# Designing a minibinder for a fungal CFEM domain protein

A phenylalanine in a loop stands out at this site, which also includes strands and a short stretch of helix. The target is an extracellular membrane protein with a CFEM domain, from Coniochaeta sp. 2T2.1. Every structure and binding outcome here is a computational prediction, not an assay result.

Target sequence: MKLTLLFASLLPLLLPTAAAWRMTFCTAADTCEGETCQTINGTATTEDCFQTPVKDAKSFFSELEGCTELATFSDTVCDHNSLNIAYDAITVDKFCMAGTEYVTNSFGFVC

Starting 92-residue minibinder: MLEEQKKEALKFIEEQGVENEELKSFLKEYVEKSFKFIEENPDLSMEEVFNSVLKIRAKVTQKAKKKLPKEKVDEFHKVMRKLARKQKELLQ

Computed backbone of the complex, before any changes:
Amino acid sequence: MKLTLLFASLLPLLLPTAAAWRMTFCTAADTCEGETCQTINGTATTEDCFQTPVKDAKSFFSELEGCTELATFSDTVCDHNSLNIAYDAITVDKFCMAGTEYVTNSFGFVC
Amino acid sequence: MLEEQKKEALKFIEEQGVENEELKSFLKEYVEKSFKFIEENPDLSMEEVFNSVLKIRAKVTQKAKKKLPKEKVDEFHKVMRKLARKQKELLQ
């Protein structure tokens, strides 16, 4: 039996079934990878507002599991008036969102 | 070529019951610009099309936020999300 098969068989038992997300935010406007980027991840269980790991992020890459909506904000507190876009998760998952002229300092999910 | 799909998207906007004409004009701007882009770029993959259309959506959203009062911006976000999903369905 291969080690990878055994590991894959145990993975569902060790992970919660709750929604999970991983976000990469970058200060470069034209790419979602490289030195200007920092990654943050979590589960959408208790908090509806998270701060980006970089200030004034100009691009992001989202990986969403079980979430239906991602919202990005220009402030640090997810103020309704600072909302950039409320994305349907299906339309934004695993795409590099760059070149939009937005800056992002906080974000939230519906999961 | 995509005239029927564009017509359906414009019809969808009217079906949402949006009464604010400026809000509706931003939704129509999105439809016009996104379908024009798609028509001008027939060789793009569907993934490339949707990535580019998201950038158009972002630009129109910024315009709407600068012009519309707060509660109309909320309505814009809700309707735009539905419109973007409808458009994706029409392009498949």

The binder meets that phenylalanine, Phe95, and the rest of the site through its helices 3 and 4. Each design is made from, and compared with, the best so far, called the reference. Substitutions are always in the binder.

## Design 1

Problem: What does p.Arg81Val do in helix 4?

Solution: It is computed to be unfavorable. Arg81 forms a salt bridge with target Glu69 and lies against Tyr87 and Asp88. Valine is short and uncharged, and no reliable complex emerges.

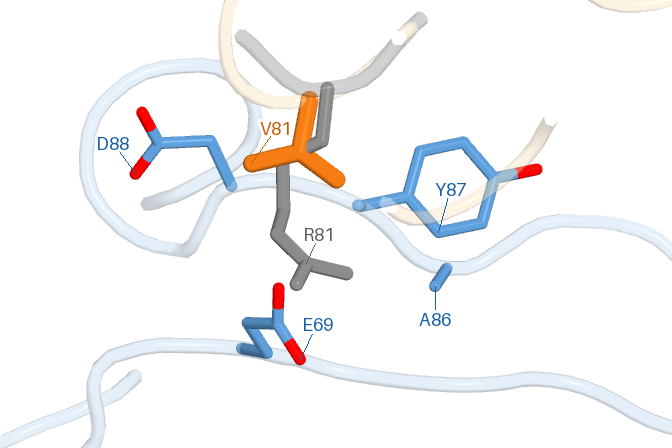
The p.Arg81Val site near Glu69, Tyr87 and Asp88, with the old side chain gray, the new one orange and target residues blue. Throughout, dashed lines are the polar contacts of just the one model drawn; the discussion ignores those that don't recur across predictions.

## Design 2

Problem: How does p.Arg81His compare?

Solution: This too is computed to be unfavorable, and the binder's placement is uncertain. Histidine is polar but shorter and mostly neutral, so it probably cannot replace the bridge to target Glu69.

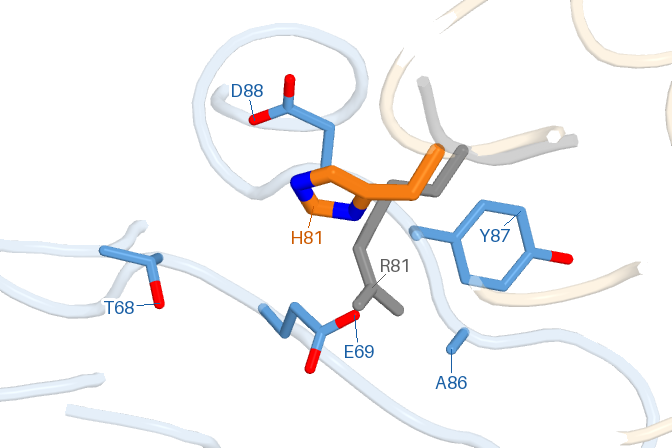
The p.Arg81His site with target Glu69, Tyr87 and Asp88.

## Design 3

Problem: What follows from p.Asn51Ala in helix 3?

Solution: The computed effect is unfavorable. Asn51 rests against target Phe95, and alanine offers the ring less surface, which may explain why no dependable pose is found.

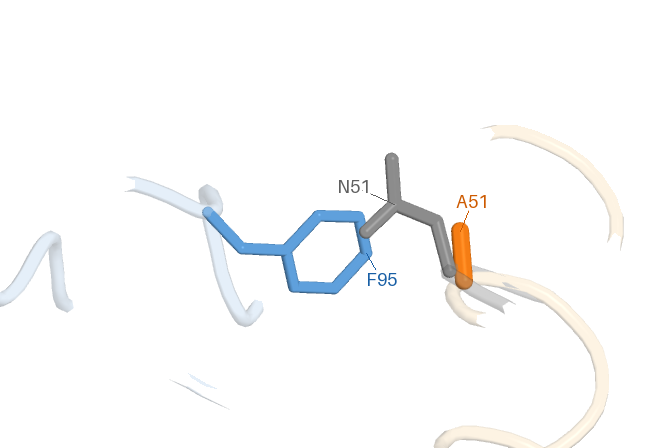
The p.Asn51Ala site beside target Phe95.

## Design 4

Problem: How does p.Glu47Asp fare, one turn earlier?

Solution: It is computed to be unfavorable, with no clear docking position. Glu47 also touches target Phe95. Aspartate keeps the charge but is one carbon shorter, suggesting that reach matters.

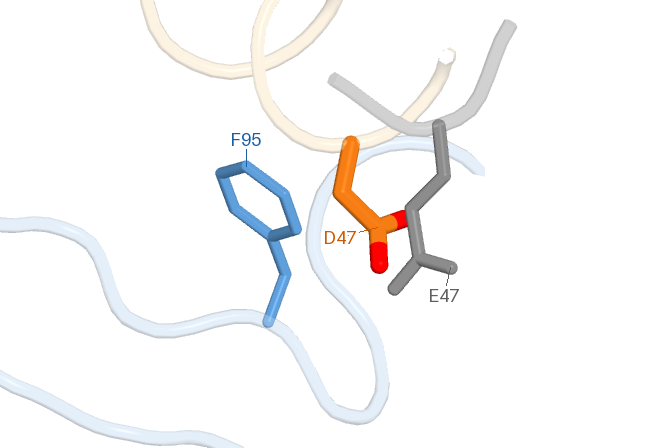
The p.Glu47Asp site beside target Phe95.

## Design 5

Problem: What is the effect of p.Asp74Leu in helix 4?

Solution: The prediction is unfavorable. Asp74 lies against target His80 and hydrogen-bonds to it. Leucine's side chain cannot form that bond, a possible reason the pose becomes unreliable.

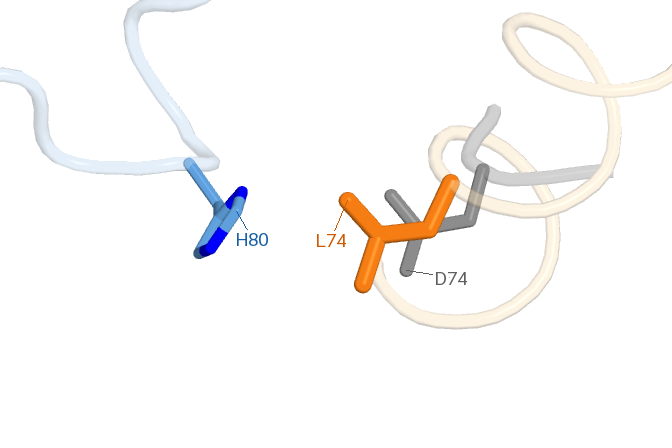
The p.Asp74Leu site beside target His80.

## Design 6

Problem: What happens with p.Arg81Gln?

Solution: Glutamine is computed to be unfavorable and gives no trustworthy complex. It can hydrogen-bond but lacks arginine's charge, which suggests that polarity alone is not enough opposite target Glu69. The starting design remains the reference.

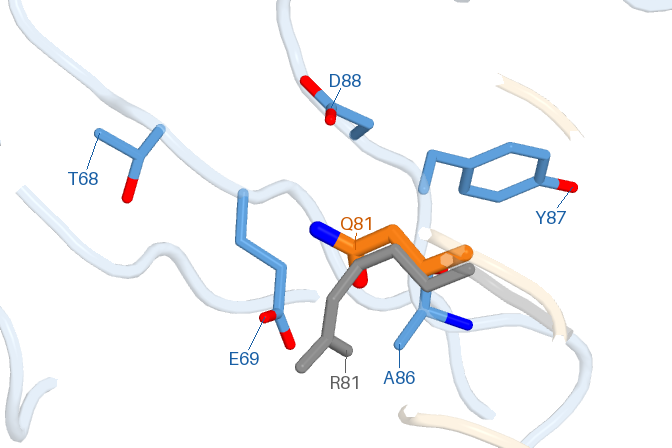
The p.Arg81Gln site with target Glu69, Tyr87 and Asp88.

## Design 7

Problem: How does p.Gln62Arg/p.Lys70Gln, spanning both helices, perform?

Solution: The pair is computed to be favorable and becomes the reference. Gln62 touches only target Tyr102. Arg62 keeps that contact, adds a salt bridge with Glu101 and hydrogen-bonds to the Thr100 backbone. Gln70 retains lysine's contact with target Asn81 but loses His80. Elsewhere, binder Arg81 and Arg85 settle against Ala86 and Asp88, respectively. The new polar contacts are a plausible cause, but neither substitution is tested alone.

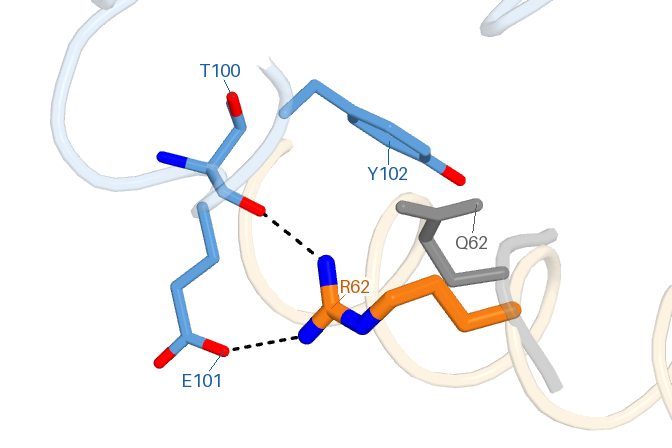
The p.Gln62Arg site with target Thr100, Glu101 and Tyr102.

## Design 8

Problem: What does p.Lys65Met do in helix 3?

Solution: It is computed to be strongly unfavorable, leaving no credible pose. Lys65 donates a hydrogen bond to the backbone of target Leu83. Methionine is similarly flexible but has no amino group, so losing that bond is the likely cost.

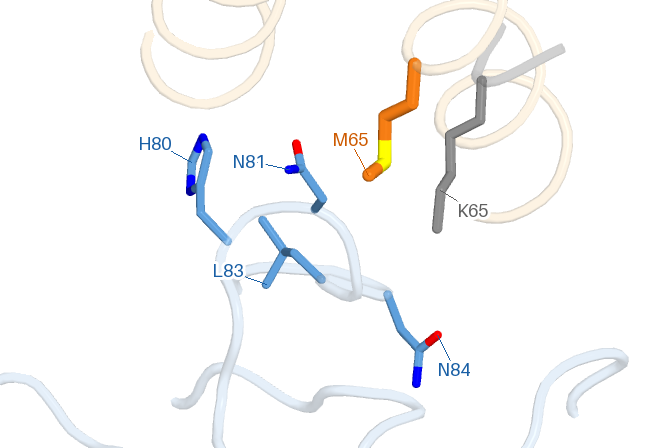
The p.Lys65Met site near target His80, Asn81, Leu83 and Asn84.

## Design 9

Problem: How does p.Arg81Lys fare?

Solution: Lysine is computed to be favorable and is carried forward. Like arginine, it bridges to target Glu69 and touches Ala86, Tyr87 and Asp88. Both are long and positive, unlike the earlier replacements, but the unchanged contacts do not explain lysine's advantage.

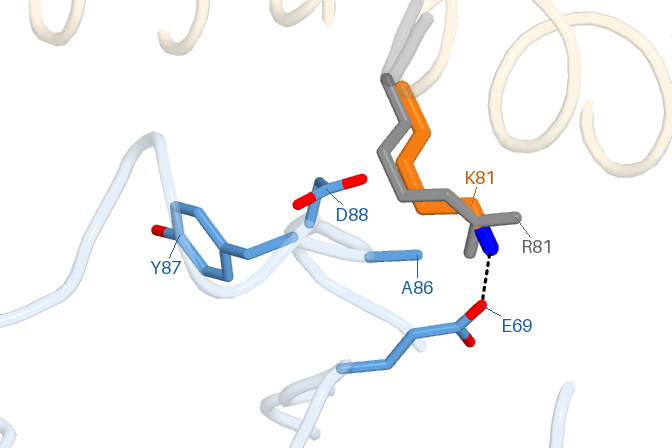
The p.Arg81Lys site with target Glu69, Ala86, Tyr87 and Asp88.

## Design 10

Problem: What results from p.His77Met/p.Arg85Pro in helix 4?

Solution: The computed outcome is strongly unfavorable, and the binder cannot be placed reliably. In the reference, His77 meets target Leu83, while Arg85 bridges to Asp88 and touches Ile90. Proline removes that charge and may distort the helix, though the two effects cannot be separated.

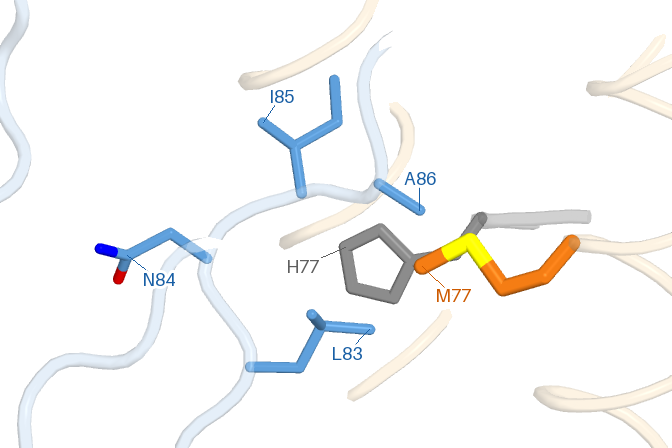
The p.His77Met site near target Leu83, Asn84, Ile85 and Ala86.

## Design 11

Problem: What is the effect of p.Leu54His in helix 3?

Solution: It is computed to be strongly favorable, giving a new reference. Leu54 sits against target Phe95 and Met97. His54 keeps Met97, trades Phe95 for Thr91 and hydrogen-bonds to the Thr91 backbone. Binder Lys55 also gains contact with Gly99, and Asp74 with His80. The ring probably suits this spot because it combines nonpolar contact with hydrogen bonding.

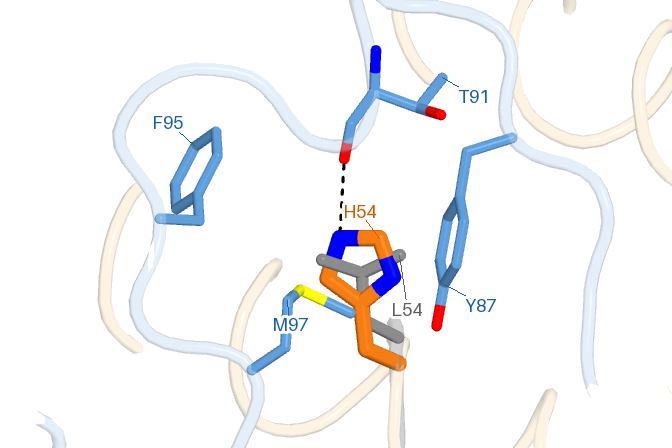
The p.Leu54His site with target Tyr87, Thr91, Phe95 and Met97.

## Design 12

Problem: What does p.Lys55Leu do next door?

Solution: It is computed to be about neutral, so the reference stands. Lys55 touches target Gly99, and leucine touches Thr100 as well. Neither the charge nor the extra contact seems to matter much.

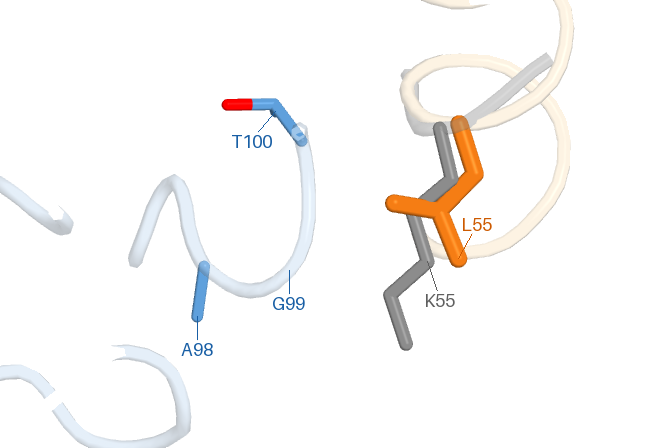
The p.Lys55Leu site near target Ala98, Gly99 and Thr100.

## Design 13

Problem: How does p.Glu47Met/p.Gln70Asn perform?

Solution: Together they are computed to be strongly unfavorable. Met47 still meets target Phe95, but the shorter Asn70 loses Asn81 and finds no lasting partner. Binder Arg62 also loses its bond to the Thr100 backbone. These losses may explain the drop, which cannot be assigned to either substitution.

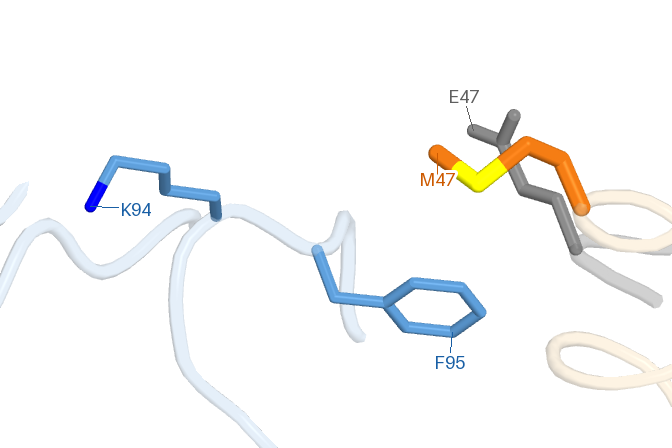
The p.Glu47Met site near target Lys94 and Phe95.

## Design 14

Problem: What follows from p.Lys88Val in helix 4?

Solution: The computed effect is essentially neutral, and Lys88 stays. Valine keeps lysine's contact with target Ile90 but not the hydrogen bond to its backbone. Binder Gln70 gains a hydrogen bond to Asn81, while Asp74 loses His80, so the changes may offset one another.

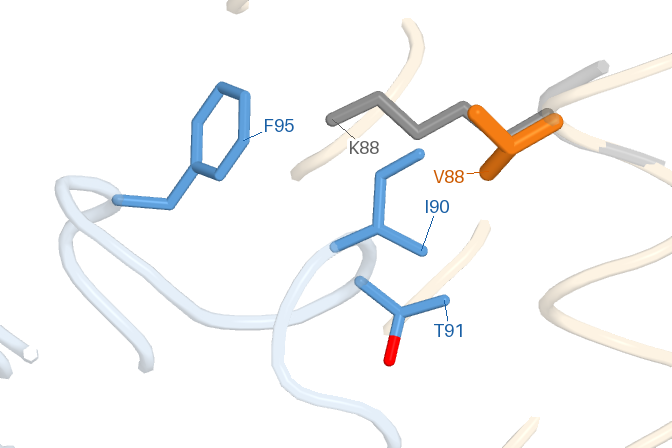
The p.Lys88Val site near target Ile90, Thr91 and Phe95.

## Design 15

Problem: How does p.Arg85Met fare?

Solution: Methionine is computed to be strongly unfavorable, with no dependable pose. It suits a helix and could touch target Ile90, but cannot bridge to Asp88 as arginine does. This points to charge as the missing feature, here and possibly with proline.

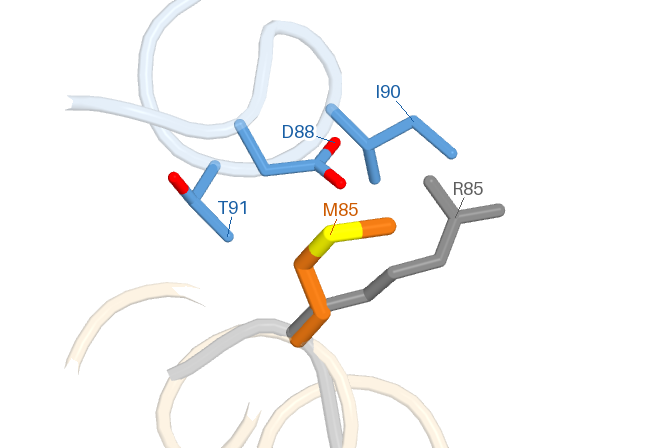
The p.Arg85Met variant laid onto the earlier design's pose, with target Asp88, Ile90 and Thr91.

## Design 16

Problem: What happens with p.Lys65His/p.Lys81Leu?

Solution: This combination is computed to be strongly unfavorable and yields no reliable complex. Leucine cannot bridge to target Glu69, and histidine may be too short to reach the Leu83 backbone. Either loss could be responsible.

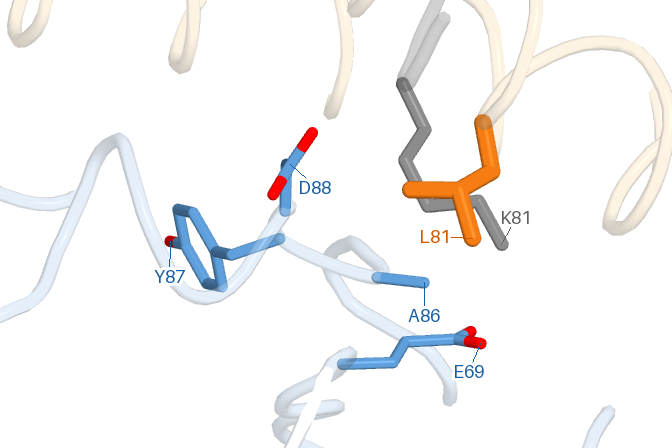
The p.Lys81Leu site with target Glu69, Ala86, Tyr87 and Asp88.

## What this target wants

The best is design 11, carrying p.Leu54His/p.Gln62Arg/p.Lys70Gln/p.Arg81Lys. It is computed to be far more favorable than the start, with a confidently predicted interface.

Final sequence: MLEEQKKEALKFIEEQGVENEELKSFLKEYVEKSFKFIEENPDLSMEEVFNSVHKIRAKVTRKAKKKLPQEKVDEFHKVMKKLARKQKELLQ

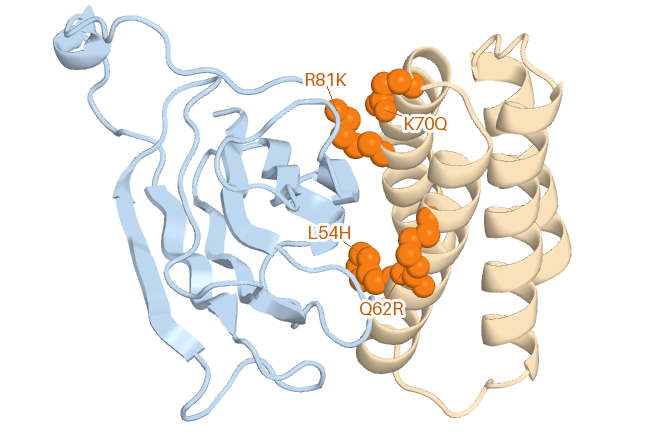
The whole final complex, with the target pale blue, the binder pale orange and side chains that differ from the start as orange spheres.

The predictions favor long, positive binder side chains opposite the target's acids: Lys81 for Glu69, Arg85 for Asp88 and probably Arg62 for Glu101. They also favor hydrogen bonds to the target backbone, from His54 to Thr91 and Lys65 to Leu83. Arg57 makes a similar bond to Ala86 but is untested.

Binder Glu47 beside Phe95, Asn51 and Asp74 opposite His80 appear worth keeping, while positions 55 and 88 each tolerate a nonpolar replacement. The predictions argue against shortening residues 47 or 51, putting a nonpolar side chain at 65 or 74, and removing the positive charge at 81 or 85.